Target, the arsenical resistance operon repressor from Acholeplasmataceae: MRKQYQEMAQIHKVLGDPIRIEIIDILSYGARCVCHLLESFSITQPTLSYHLKLLEKNQIIHASKKGTWVYYELNYKFLNAFYEEFKY

Starting design, a 91-residue minibinder: MLREKIERLKKEYEEVKQAVYGILEENEEFDEDVKEFIIDLVEPLLKKFGGEDIIKEVKEKIKKAENPDEIEEVLKEMFKKLVEKVEEENQ

Folding the sequences together gives this model.
């Protein structure tokens, strides 16, 4: 299987989870810390942490530090490039 | 206090355990990526209640695991060692 198809299939697999879709939707309104994200869900922090790490590993979101806080935001460069593959 | 710390350890352990089972359920293949996610979930608990020796041991056992059932046994052993560590430090 070609590497590019495996990577695209992986992104779709990651996006195929309603919790991960909701994370993306929340982050579309701005960067959020873990504590603010957790307020929107009825899941535990370790479970949210897994979803965030999976999204980050697949380049869908970025983590950055501001002081002692970790913030997450959408990786628009990656997402825009990924979306452009389907416009044609 | 000891009782409060053990109760906190148990609560956090159960939360980590449920997250690990979720990872195992979502991922049909038991591969190195799955093991890496599991290590990332257990490490904060190990740092909070354990110590460097326990962290190293648990990471090695997860890396050597051949199937999900071995992960379950690693978690049970990890919890027992963390409880023993907390009890030692407070007695």
């Amino acid at each position: 299987m070609r590497k590019q198809y495996q990577e695209m299939a992986q992104i779709h697999k990651v996006l195929g989870d309603p919790i991960r879709i909701e994370i993306i939707d929340i982050l579309s309104y701005g960067a959020r810390c873990v504590c603010h994200l957790l307020e929107s869900f009825s899941i535990t922090q370790p479970t949210l942490s897994y979803h965030l790490k999976l999204l980050e590993k697949n380049q869908i979101i970025h983590a950055s530090k501001k002081g002692t806080w970790v913030y997450y935001e959408l990786n628009y460069k990656f997402l825009n490039a990924f979306y452009e593959e389907f416009k044609y | 206090m000891l009782r409060e710390k053990i109760e906190r350890l148990k609560k956090e352990y159960e939360e980590v355990k449920q997250a690990v089972y979720g990872i195992l359920e979502e991922n049909e293949e038991f591969d190195e990526d799955v093991k890496e996610f599991i290590i990332d979930l257990v490490e904060p608990l190990l740092k909070k209640f354990g110590g460097e020796d326990i962290i190293k041991e648990v990471k090695e056992k997860i890396k050597k695991a051949e199937n999900p059932d071995e992960i379950e046994e690693v978690l049970k052993e990890m919890f027992k060692k963390l409880v023993e560590k907390v009890e030692e430090e407070n007695q």

The site is mostly helical. Target P46, Y50 and L54 offer nonpolar surface among polar T47, S49 and H51 and positively charged R20, K53 and K57, while target D17 and T44 lie in loops. The binder meets this patch mainly with helices 1 and 2.

All structures and binding outcomes here are computed, not measured. Each step makes swaps in the working design, the best binder so far.

## Step 1

Binder F37, on helix 2, rests against target Y50, K53 and L54. What does F37->H do?

Prediction: The variant ranks far lower, with no reliable bound pose. Histidine is smaller and more polar, and probably covers this patch poorly.

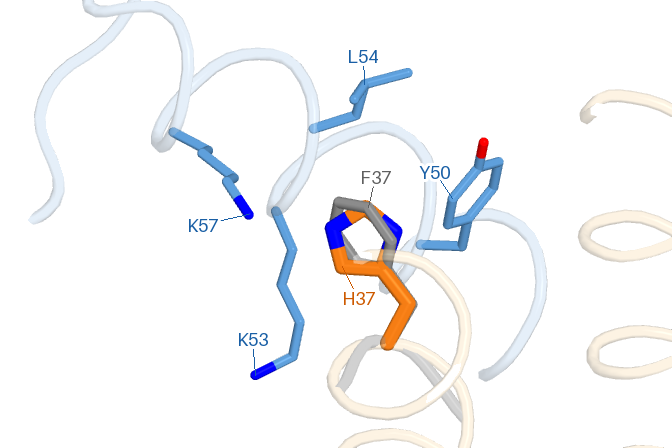
F37->H overlaid on the earlier pose, with the old side chain gray, the new one orange, and target Y50, K53, L54 and K57 blue. Each close-up shows one of several predicted models, with close polar atoms joined by dashes; the description keeps to bonds found in a majority of the models.

## Step 2

Binder E26, on helix 1, forms a salt bridge with target R20, lies near like-charged target D17, and both touches and hydrogen-bonds to target Y50. Binder F37 also touches that tyrosine. How does E26->D/F37->L fare?

Prediction: A much weaker binder is expected, and no convincing complex emerges. A shorter acid, a missing ring or both could be responsible.

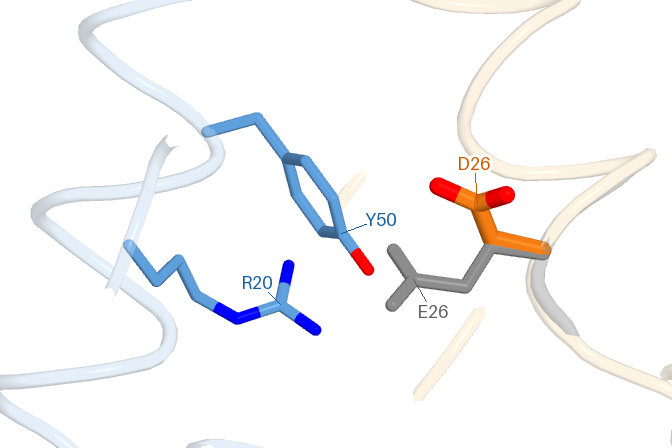
E26->D overlaid on the earlier pose, with target R20 and Y50.

## Step 3

What if E26->H alone replaces the acid facing target R20 and Y50?

Prediction: It ranks far lower and cannot be placed reliably. Losing the salt bridge probably outweighs any relief from repulsion by target D17.

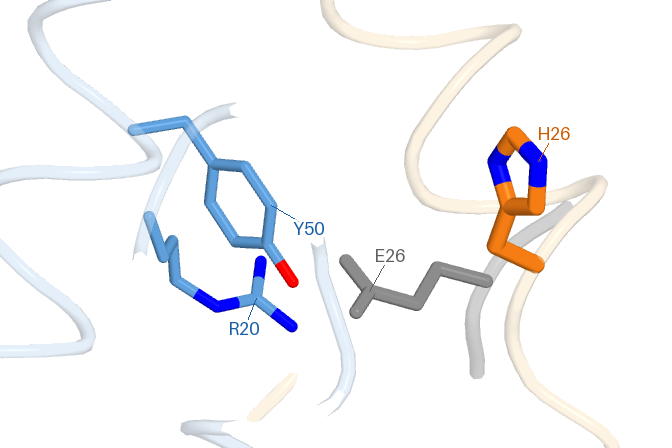
E26->H overlaid on the earlier pose, with target R20 and Y50.

## Step 4

On helix 1, binder V16 touches target P46, and binder I23 touches target Y50. What follows from V16->Y/I23->T?

Prediction: Binding is expected to be much weaker, and the pose is uncertain. Tyrosine may crowd the proline, or threonine may offer too little nonpolar surface.

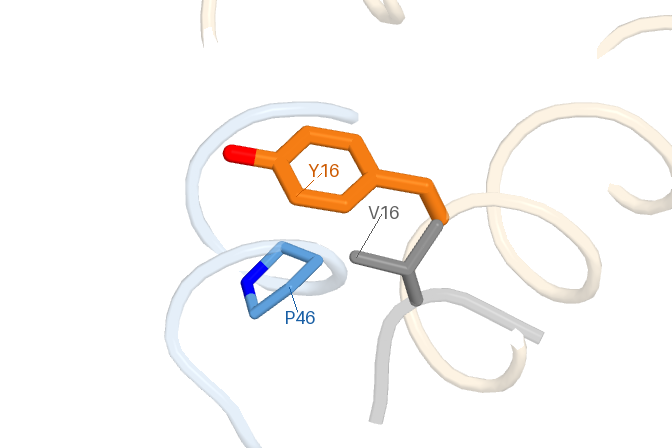
V16->Y beside target P46.

## Step 5

On helix 2, binder D40 lies against target K53, while binder L41 grazes target P46, S49 and Y50. Where does D40->S/L41->I rank?

Prediction: Far lower, without a dependable pose. This step alone cannot separate the two swaps.

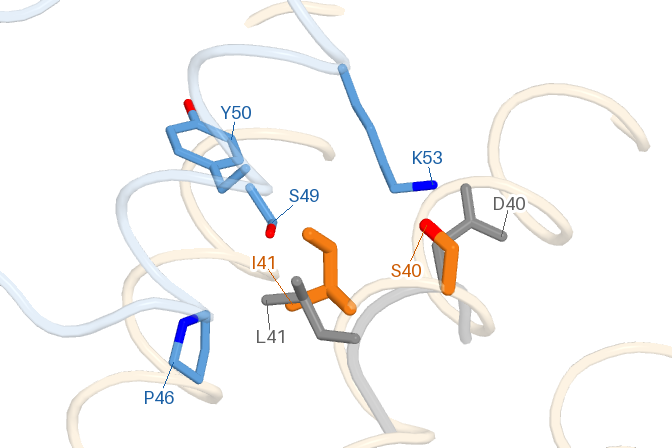
D40->S/L41->I with target P46, S49, Y50 and K53.

## Step 6

Binder L41 only skims target P46, S49 and Y50. What does L41->I do by itself?

Prediction: It ranks higher and becomes the working design. The pose shifts, and I41 settles against those same residues, suggesting that its shape fits better. This points to D40->S as the likely problem in step 5.

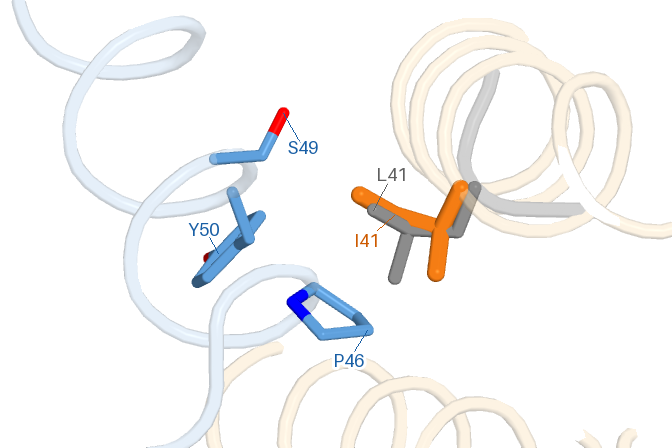
L41->I with target P46, S49 and Y50.

## Step 7

On helix 2, binder D33 forms a salt bridge with target K57, and binder D40 meets target K53. What comes of D33->S/D40->P?

Prediction: The pair ranks far lower, leaving the pose unresolved. Removing acids beside lysines probably costs attraction, and proline may also distort the helix.

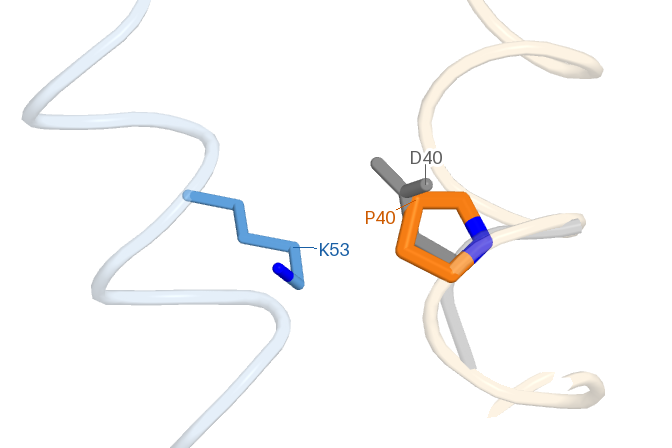
D40->P overlaid on the earlier pose, with target K53.

## Step 8

Binder E15, on helix 1, touches target T44 and P46. How does E15->L compare?

Prediction: It is expected to be a much weaker binder. L15 finds no lasting contact and the pose shifts, costing binder E26 its packing against target Y50, and binder F37 its contacts with target L54 and K57. This edge may prefer a polar side chain.

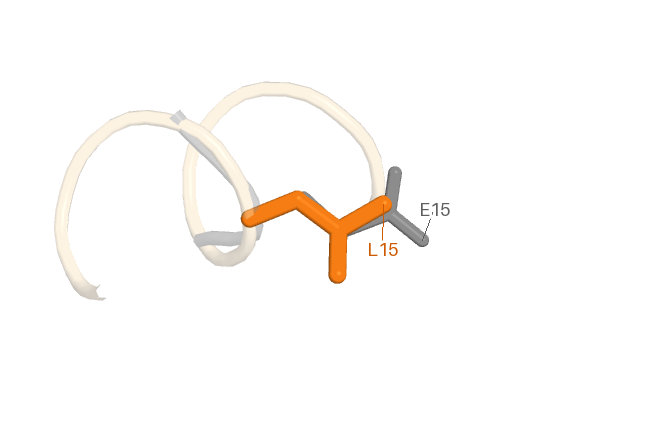
E15->L, with the old binder overlaid on the new pose and no target residue close enough to draw.

## Step 9

What happens when D40->G removes the side chain lying against target K53?

Prediction: The design ranks far lower, with no trustworthy pose. Glycine may loosen the helix, but the serine and proline variants suggest that losing aspartate is the common problem.

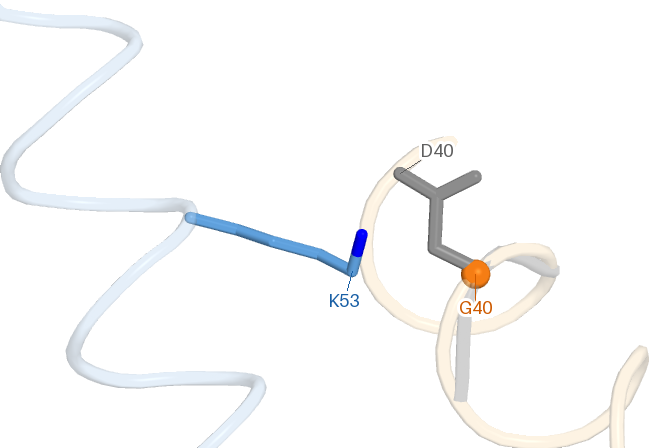
D40->G overlaid on the earlier pose, with target K53.

## Step 10

Binder E15 meets target T44 and P46, and binder Q18, a turn along helix 1, brushes that threonine. What does E15->D/Q18->E bring?

Prediction: A stronger binder is expected, and both swaps are kept. D15 preserves the old contacts, while E18 lightly touches target T44 and T47. These small differences do not explain the gain or show which swap provides it.

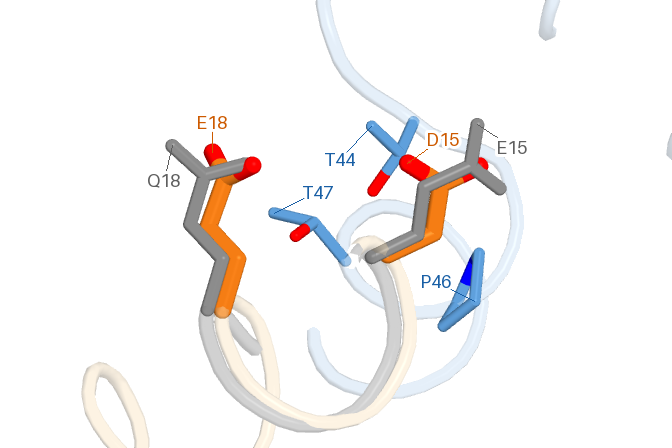
E15->D/Q18->E with target T44, P46 and T47.

## Step 11

Binder F37 now covers target Y50, K53, L54 and K57, and binder D40 also meets target K53. How does F37->A/D40->E fare?

Prediction: It ranks far lower, and no clear binding mode is found. Losing the large ring is a plausible cause, though the longer acid may contribute.

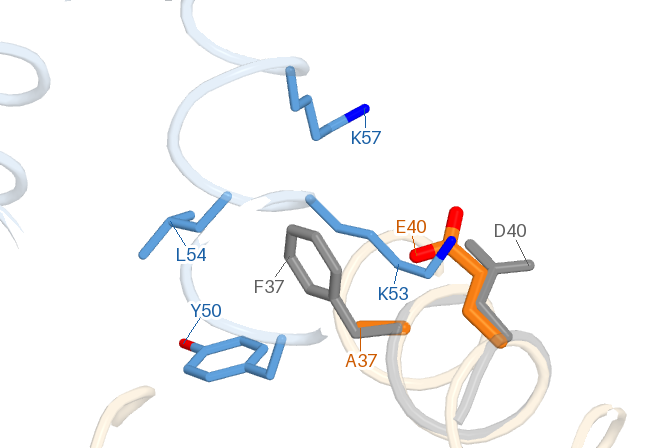
F37->A/D40->E overlaid on the earlier pose, with target Y50, K53, L54 and K57.

## Step 12

Binder G22, on helix 1, makes no consistent contact, while binder N27, in a loop, hydrogen-bonds to target Y50. What about G22->L/N27->H?

Prediction: The pair ranks higher and joins the working design. L22 now lies against target Y50 and H27 keeps the hydrogen bond, although binder A19 loses contact with target T47. Better coverage of the tyrosine and a steadier helix may help, but neither swap is tested alone.

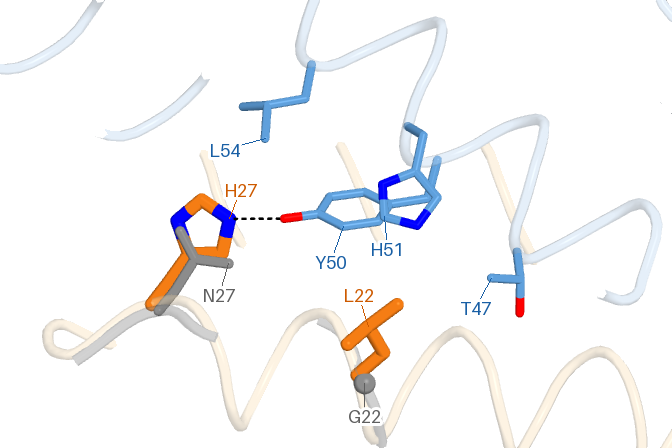
G22->L/N27->H with target T47, Y50, H51 and L54.

## Step 13

On helix 1, binder E18 grazes target T44 and T47, and binder A19 sits against target P46. Where does E18->R/A19->V land?

Prediction: It ranks lower. R18 makes no stable contact, V19 reaches target P46, T47 and Y50, and binder E28 gains a salt bridge with target K13. However, binder D15 and V16 lose target P46, and binder I41 loses target S49. Valine may wedge the surfaces apart, though the charge reversal could also matter.

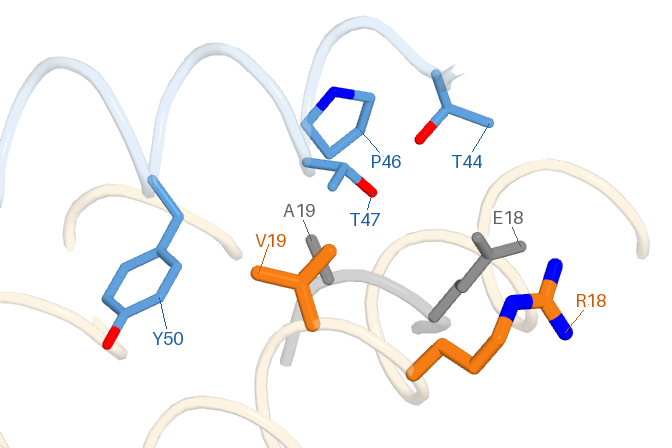
E18->R/A19->V with target T44, P46, T47 and Y50.

## Step 14

Binder A19 presents a methyl group to target P46. What does A19->S change?

Prediction: A weaker binder is expected. S19 still touches the proline and adds hydrogen bonds to the side chain and backbone of target T47, but binder V16 loses target P46. The new bonds may not repay the lost packing and the cost of taking a hydroxyl out of water.

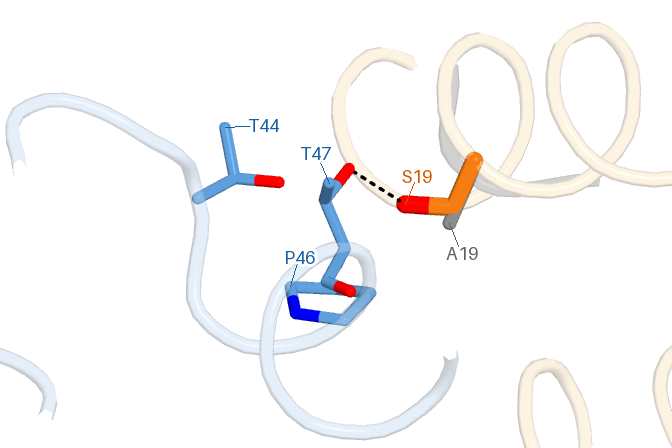
A19->S with target T44, P46 and T47.

## Step 15

Binder L22 touches target Y50, and binder I41 spans target P46, S49 and Y50. How does the reversal L22->G/I41->L compare?

Prediction: It ranks lower. G22 loses contact and L41 retains only target P46, while binder D40 gains a salt bridge with target K53. Packing around the tyrosine seems worth more than that charge pair.

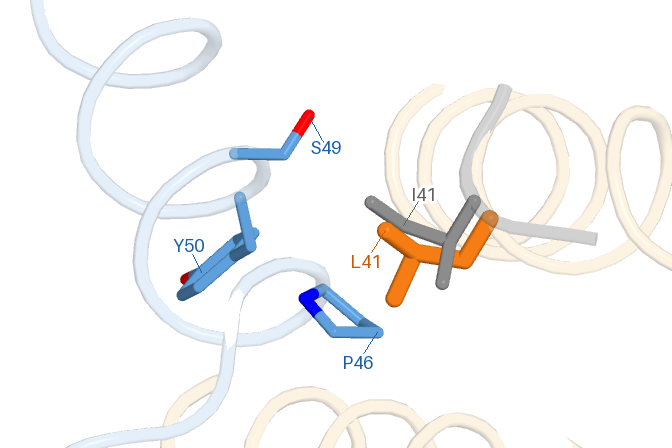
I41->L with target P46, S49 and Y50.

## Step 16

Binder K81 and E87, on helix 4, make no sustained contact with the target. What is the effect of K81->I/E87->K?

Prediction: The rank is about the same, and the swaps are not kept. Neither new residue engages the target, which probably explains why.

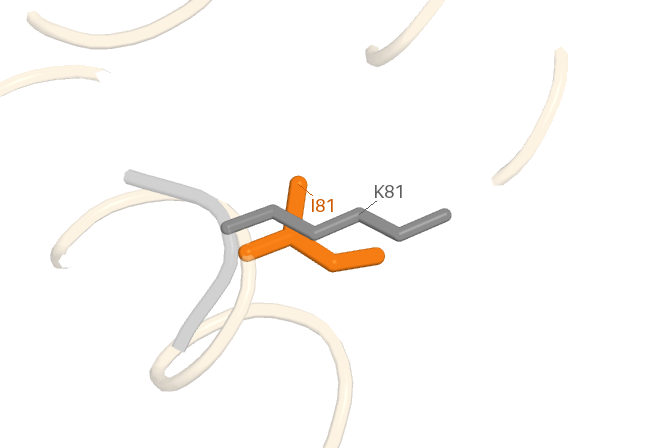
K81->I, with no target residue close enough to draw.

## Step 17

Binder I41 fits against target P46, S49 and Y50. What does I41->M do?

Prediction: Similar binding is expected, so I41 stays. M41 holds the same contacts and also reaches target K53. Covering the original patch seems to matter more than extra reach or branching.

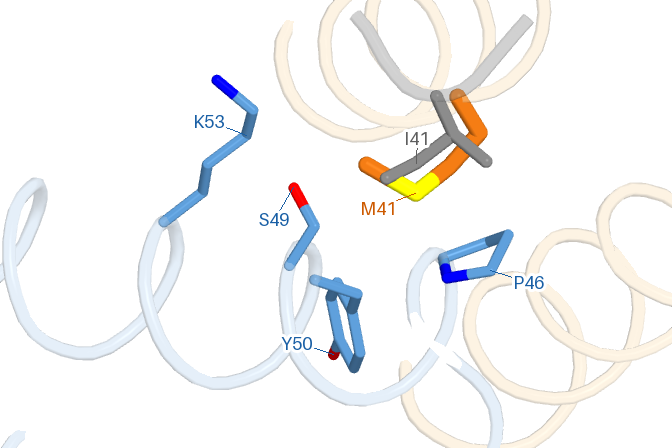
I41->M with target P46, S49, Y50 and K53.

## What this target wants

The best design overall: MLREKIERLKKEYEDVKEAVYLILEEHEEFDEDVKEFIIDIVEPLLKKFGGEDIIKEVKEKIKKAENPDEIEEVLKEMFKKLVEKVEEENQ

It carries E15->D/Q18->E/G22->L/N27->H/L41->I, ranks far higher than the start, and has a confidently predicted interface.

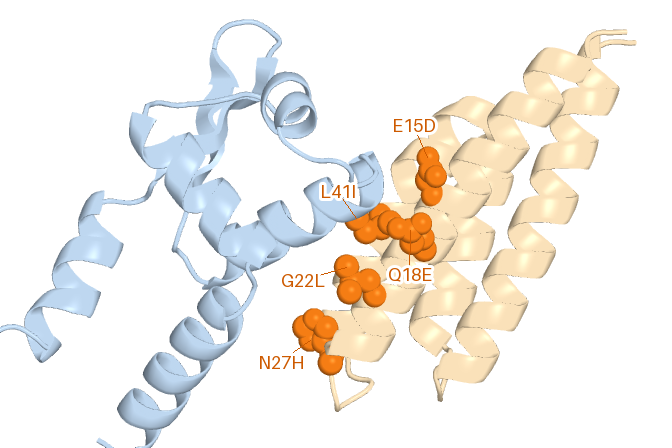
The final complex, with the target pale blue, the binder pale orange, and side chains that differ from the start as orange spheres.

The predictions favor surrounding target Y50 with nonpolar side chains: binder L22, I23, F37, and isoleucine or methionine at 41. Binder E26 and H27 add hydrogen bonds to the same tyrosine. Against target P46, they favor compact binder V16 and A19, with acidic D15 alongside.

They also favor acids facing the target's positive charges: binder E26 for target R20, binder D33 for target K57, and binder D40 for target K53. Support for binder positions 16, 18, 22, 23, 27 and 33 comes only from paired swaps and modelled contacts, so it is less certain.

In the binder, the predictions argue against shrinking F37, replacing E26 or D40, putting leucine at 15 or 41, and enlarging A19. A new hydrogen bond or salt bridge is not favored here when it comes with lost packing on target P46 or Y50.